Q: The target is a DUF7480 domain-containing protein from Pantoea: MISTLLLSGCPGTRDRIPSTEKADVILQKNEVCVRVQPHDDEKLEAISIYPLSQSEGRTTRFFSPMVSVNATTCLPNNGFDYEDNIAYHYSVKLTSAKKQSAQQWPFSREFEVEFRVKKSDGKMQIETLVPQR

The starting nanobody, numbered sequentially rather than by an antibody scheme, is: EVQLLESGGGEVQPGGSLRLSCAASGFTFSSYYMHWYRQAPGKQREWVSTIDDGGTTYYAESVKGRFTISRDNAKNTLYLQMSSLRAEDTAVYYCARSVRLFSDPDVWGQGTLVTVKP

Predicted starting complex, target first:
């Protein structure tokens, strides 16, 4: 029975912690630009942005239907207001609808990047943070 | 032994309401992100709603304002209150859990059928 193979794979184990991948962050036209490389049929399902010092500035958006993305175009952040000298955590979820419908774990990948925003004289600058801090 | 069991599906007229329940067992319910997904005939499974371990809620645009997700950690139960139902809401609805907001669900329920009669 083909359905029994889906149960024998991975779901339900308490030791299964999905890994995260690094997103690319750059400054483009004086704005934060985050990029990720999709695989196969992966599309953007969600973005979350929050300041590292406080969770109250958190913005999370889910996309339904999911949105096509590529590694050369900035992800939508819908006008998130970055503050001067604040470090942020930016998370991205890409999801394969084919794998999800077939219950083939894993069917999504999570990306993240941490960076500090600085603003001076109308100019924005980005400092990517290294995890060793 | 980890299980999710949906109930509350059935037939309803357009504009009607239904409340789905998902009974959880075999794990510490309050520690997990909980989700509703649905799959209409001939379509791919799609995300509907999520509630995090602190009670913050998220909704797909197609259901925002009509559906309400909630949880009762004392009863280990997840709910989906559906209102203003439409024909396009006809689907099998699945309960799911995940360890993080953006991680894949690792446990799914069997599903419960909701049919909105034209």
């Amino acid at each position: 029975m083909i359905s029994t193979l889906l149960l024998s794979g991975c779901p339900g184990t308490r030791d299964r912690i999905p890994s995260t991948e690094k997103a690319d962050v750059i400054l483009q036209k004086n704005e934060v630009c985050v990029r990720v490389q999709p695989h196969d049929d992966e599309k953007l399902e969600a973005i979350s942005i929050y300041p590292l010092s406080q969770s109250e500035g958190r913005t999370t958006r889910f996309f339904s239907p999911m949105v096509s993305v590529n590694a050369t175009t900035c992800l939508p952040n819908n006008g998130f207001d970055y503050e001067d000298n604040i470090a942020y955590h930016y998370s991205v979820k890409l999801t394969s609808a084919k794998k999800q419908s077939a219950q083939q774990w894993p069917f999504s990948r999570e990306f993240e990047v941490e960076f500090r925003v600085k603003k001076s004289d109308g100019k924005m600058q980005i400092e990517t943070l290294v995890p060793q801090r | 032994e980890v299980q999710l069991l949906e109930s509350g599906g059935g037939e309803v007229q357009p504009g009607g309401s239904l409340r789905l329940s998902c009974a959880a067992s075999g794990f510490t319910f309050s520690s997990y992100y909980m989700h509703w997904y649905r799959q209409a005939p001939g379509k791919q499974r799609e995300w509907v709603s999520t509630i995090d371990d602190g009670g913050t809620t998220y909704y797909a645009e197609s259901v925002k304002g009509r559906f309400t997700i909630s949880r009762d950690n004392a009863k280990n139960t997840l709910y989906l209150q559906m209102s203003s139902l439409r024909a396009e809401d006809t689907a099998v609805y699945y309960c799911a859990r995940s360890v993080r907001l953006f991680s894949d669900p690792d446990v799914w329920g069997q599903g419960t059928l909701v049919t909105v009669k034209p």

A: Every structure and outcome here is a computed prediction, not a measurement.

Q: What does p.Asp104Glu, in the binder's CDR3, do?

A: It is predicted to be damaging. Asp104 lies against the target's Trp105 to Ser108 stretch, hydrogen-bonding to the backbone of Phe107 and Ser108 and to the Ser108 side chain. Glutamate, one methylene longer, keeps those bonds but loses the packing on Ser108, so it may fit less snugly. The starting design remains the reference, the best so far.

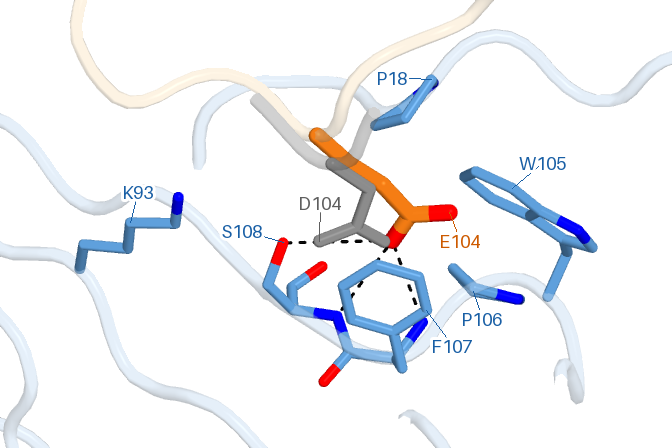
The p.Asp104Glu change, with the old side chain gray, the new one orange and target residues, including Trp105 to Ser108, blue. Only one of the repeated predictions is pictured each time, with dashes for its possible hydrogen bonds; the description keeps to bonds found in a majority of the models.

Q: And p.Asp104Tyr?

A: That is predicted to be severely damaging. The mutant has no reliable binding mode, so its contacts cannot be read. A bulky ring is probably a poor substitute for a carboxylate that accepts backbone hydrogen bonds.

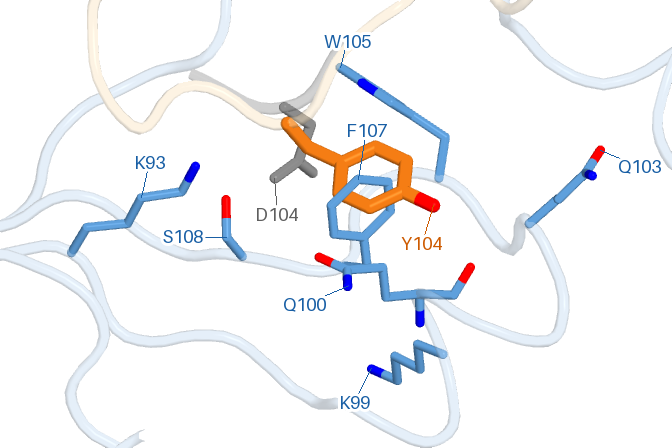
The p.Asp104Tyr mutant laid onto the reference pose, near target Trp105, Phe107 and Ser108.

Q: What about the neighboring p.Pro105Glu?

A: This change is predicted to be advantageous, and the mutant becomes the reference. Proline rested on target Phe107. Glutamate forms a salt bridge with target Lys93 and a hydrogen bond to Gln100, while its backbone bonds to Trp105. These gains appear to outweigh both the nearby negative charge of target Glu45 and losses elsewhere, such as the backbone bond from binder Arg45 to target Ser101.

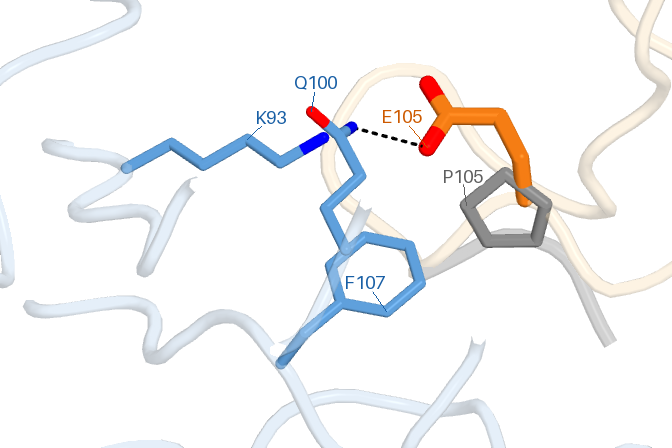
The p.Pro105Glu change beside target Lys93, Gln100 and Phe107.

Q: With Glu105 in place, how does p.Asp104Glu fare?

A: Here it is predicted to be strongly advantageous. Residue 104 gives up contacts with target Arg16 and Pro18 and its bond to the Ser108 side chain, but keeps the bonds to the Phe107 and Ser108 backbone and now lies along all of Trp105 to Ser108. Binder Arg45 also regains target Ser101. Replacing the rigid proline next door may have let the loop accommodate a longer side chain. The reference now carries Glu104 and Glu105.

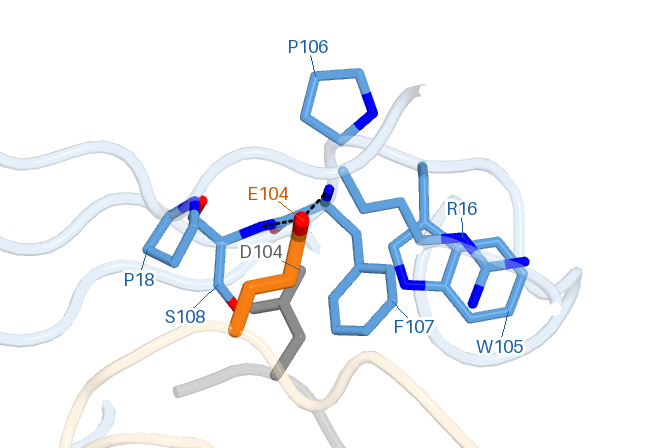
The p.Asp104Glu change with target Arg16, Pro18 and Trp105 to Ser108.

Q: What happens with p.Thr56Arg, in CDR2?

A: It is predicted to be tolerated, with no clear difference, and is not kept. Threonine has no lasting contact with the target, and arginine only brings its charge near the similarly positive target Arg58.

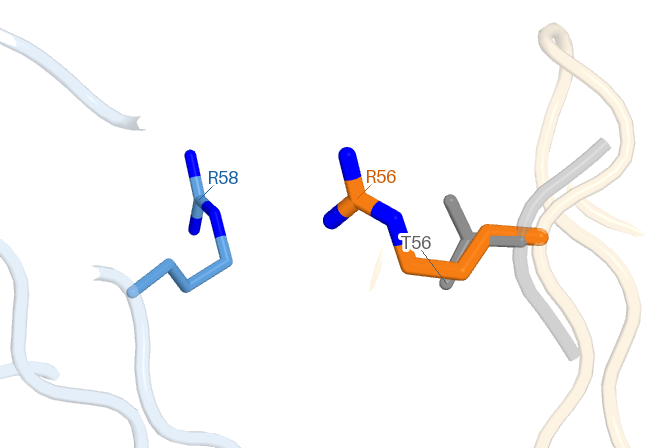
The p.Thr56Arg change near target Arg58.

Q: Back in CDR3, what of p.Asp106Trp?

A: The prediction is that it is severely damaging. Asp106 only grazes target Gly12 and Trp105, yet the mutant cannot be placed on the target with confidence. Such light contacts do not explain so large an effect.

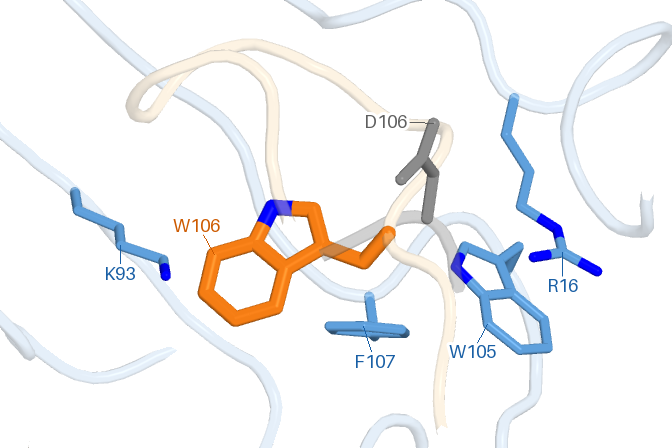
The p.Asp106Trp mutant overlaid on the reference pose, with target Arg16, Lys93, Trp105 and Phe107.

Q: How about p.Glu105Asn?

A: Asparagine is predicted to be highly damaging. The salt bridge to target Lys93 and the backbone bond to target Trp105 disappear, leaving only glancing contact with those residues and Phe107. A shorter, neutral amide apparently cannot replace a charge that reaches the lysine.

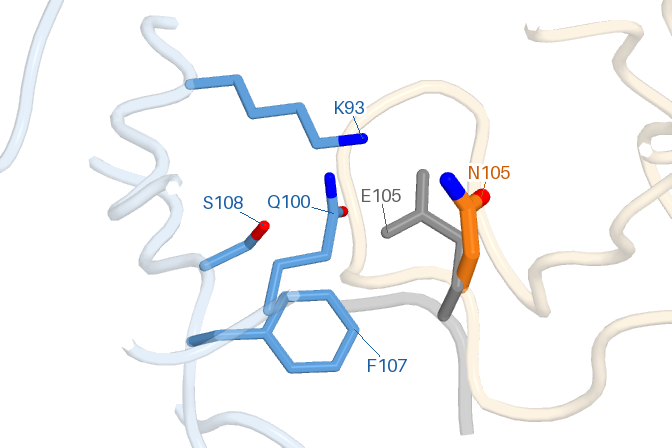
The p.Glu105Asn change with target Lys93, Gln100, Phe107 and Ser108.

Q: What does p.Glu104His do?

A: It is predicted to be very damaging. Glutamate held the target backbone at Phe107 and Ser108, whereas this mutant has no dependable pose. Histidine can form hydrogen bonds, but its ring probably lacks the charge and geometry this site favors.

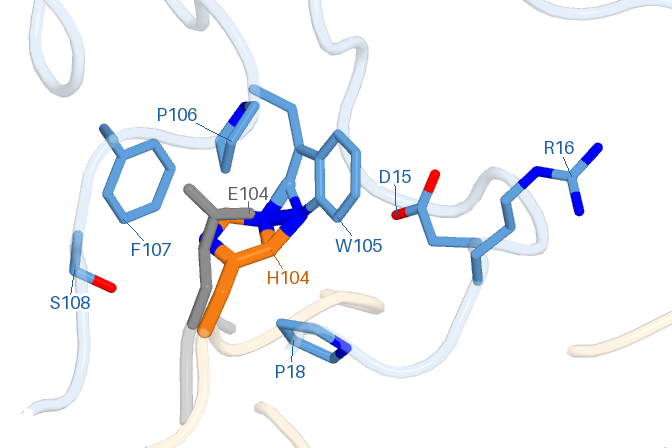
The p.Glu104His change near target Arg16, Pro18 and Trp105 to Ser108.

Q: And p.Glu105Ile?

A: This mutant's change is predicted to be severely damaging, and its placement is uncertain. Isoleucine cannot pair with target Lys93. Since proline and asparagine also fall short of glutamate, that salt bridge is the likely advantage.

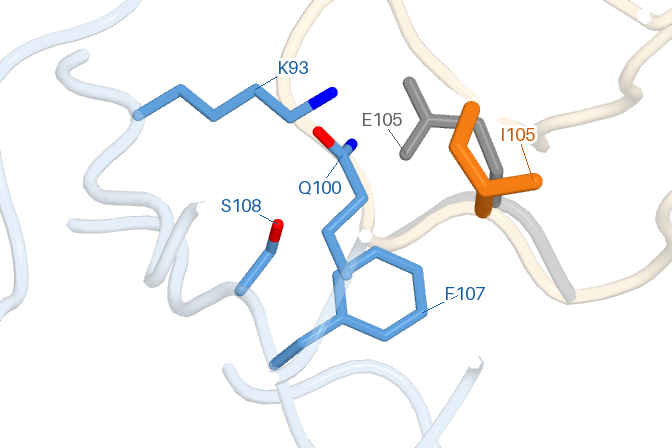
The p.Glu105Ile mutant laid onto the reference pose, beside target Lys93, Gln100 and Phe107.

Q: What about p.Phe102Tyr, also in CDR3?

A: The added hydroxyl is predicted to be highly damaging. Phe102 sits across the target's strands, touching Ala46 to Ser48, Thr60, Phe62, Ser91 to Lys93 and Glu110. Tyrosine retains only Ser48, Ser91 and Glu110, although binder Leu101 picks up target Thr60. The site may have no room for a longer ring system with a polar tip.

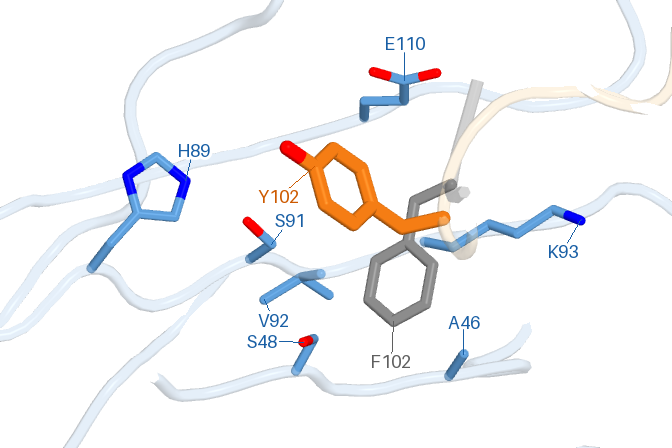
The p.Phe102Tyr change among target Ala46, Ser48, Ser91, Lys93 and Glu110.

Q: How does p.Glu104Gly turn out?

A: Glycine is predicted to be severely damaging, and no trustworthy complex emerges. Removing the side chain takes away the group that bonds to the target backbone, and may also loosen CDR3.

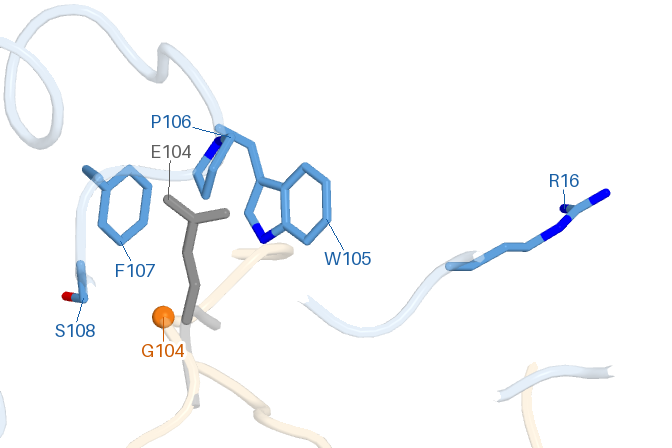
The p.Glu104Gly change with target Arg16 and Trp105 to Ser108.

Q: And p.Phe102Leu?

A: Leucine is predicted to be advantageous, and joins the two glutamates in the reference. It keeps the packing on target Ala46 to Ser48, Ser91 to Lys93 and Glu110, while letting go of Thr60 and Phe62. Binder Leu101 gains target Thr60, and binder Arg100 settles against target Pro18. A compact nonpolar side chain may seat the loop better than either aromatic ring, even though it touches less itself.

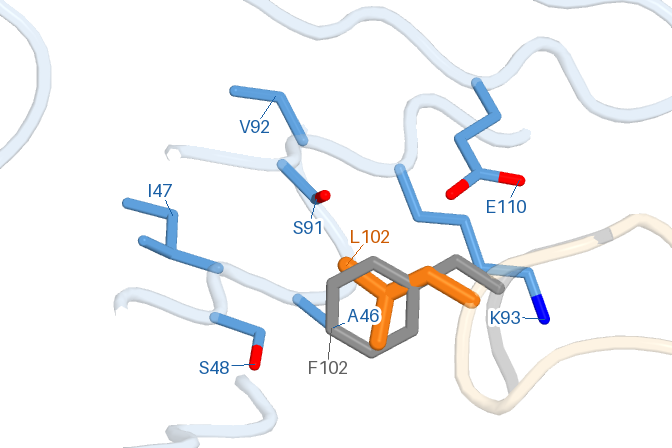
The p.Phe102Leu change among target Ala46 to Ser48, Ser91 to Lys93 and Glu110.

Q: What does p.Ser103Ile do?

A: It is predicted to be damaging. Serine rests against target Pro18, which isoleucine merely brushes. Binder Val99 and Arg100 lose their hold on that proline too, including a hydrogen bond from Arg100 to its backbone. The branched side chain may push this part of CDR3 away, and a new bond from binder Glu46 to target Ser64 seems not to compensate.

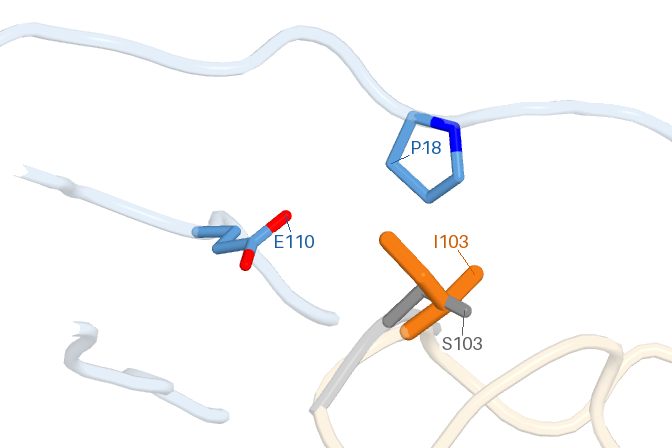
The p.Ser103Ile change beside target Pro18 and Glu110.

Q: How about p.Glu104Leu?

A: That change is predicted to be very damaging, leaving the binding mode unresolved. Leucine is roughly glutamate's size, but its side chain cannot accept hydrogen bonds from target Phe107 and Ser108, which suggests that filling the space is not enough.

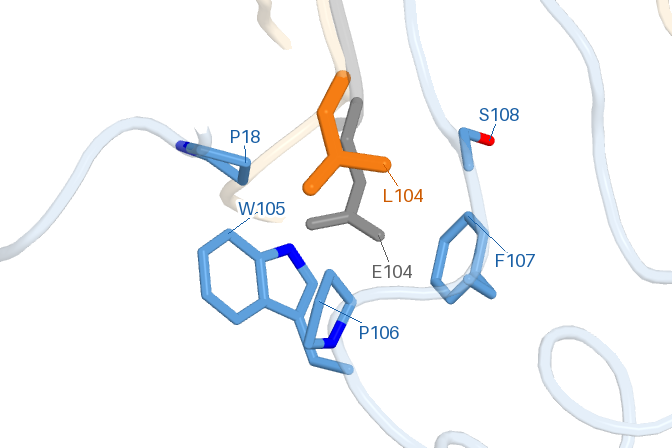
The p.Glu104Leu change with target Pro18 and Trp105 to Ser108.

Q: And p.Asp106Leu?

A: It is predicted to be severely damaging. Asp106 only skims target Trp105, yet as with tryptophan, the mutant has no convincing pose. The aspartate might support the loop's shape or charge balance, but the contacts do not show why it matters.

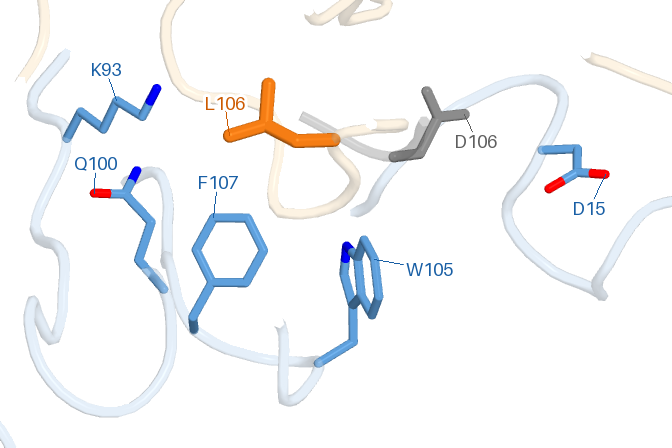
The p.Asp106Leu mutant overlaid on the reference pose, near target Asp15, Lys93, Trp105 and Phe107.

Q: Which design is best overall?

A: The one combining p.Phe102Leu, p.Asp104Glu and p.Pro105Glu, which has a confidently modelled interface and is predicted to be far better than the start: EVQLLESGGGEVQPGGSLRLSCAASGFTFSSYYMHWYRQAPGKQREWVSTIDDGGTTYYAESVKGRFTISRDNAKNTLYLQMSSLRAEDTAVYYCARSVRLLSEEDVWGQGTLVTVKP

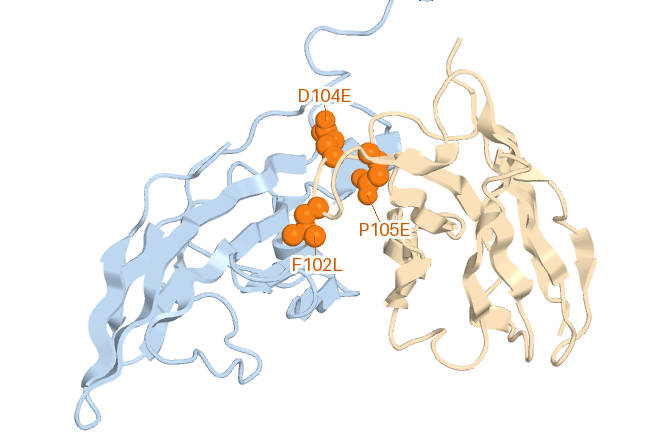
The whole final complex, with the target pale blue, the binder pale orange and the side chains that differ from the start as orange spheres.

Q: What does this target want from a binder?

A: The predictions favor an interface centered on CDR3: a compact nonpolar Leu102 on the target's strands, a small Ser103 against target Pro18, a carboxylate at 104 for the backbone of target Phe107 and Ser108, and Glu105 paired with target Lys93. Glutamate beats aspartate at 104 beside Glu105 but not beside Pro105, so those positions are best judged together.

In the model, binder Arg100 also pairs with target Glu110, binder Trp47, Tyr58 and Leu101 cover target Phe62, and binder Trp108 lies on target Trp105 and Phe107, though no mutant tests these positions.

The predictions disfavor tyrosine at 102, branched bulk at 103, uncharged residues at 104 or 105, and large hydrophobic replacements for Asp106, however lightly it touches the target.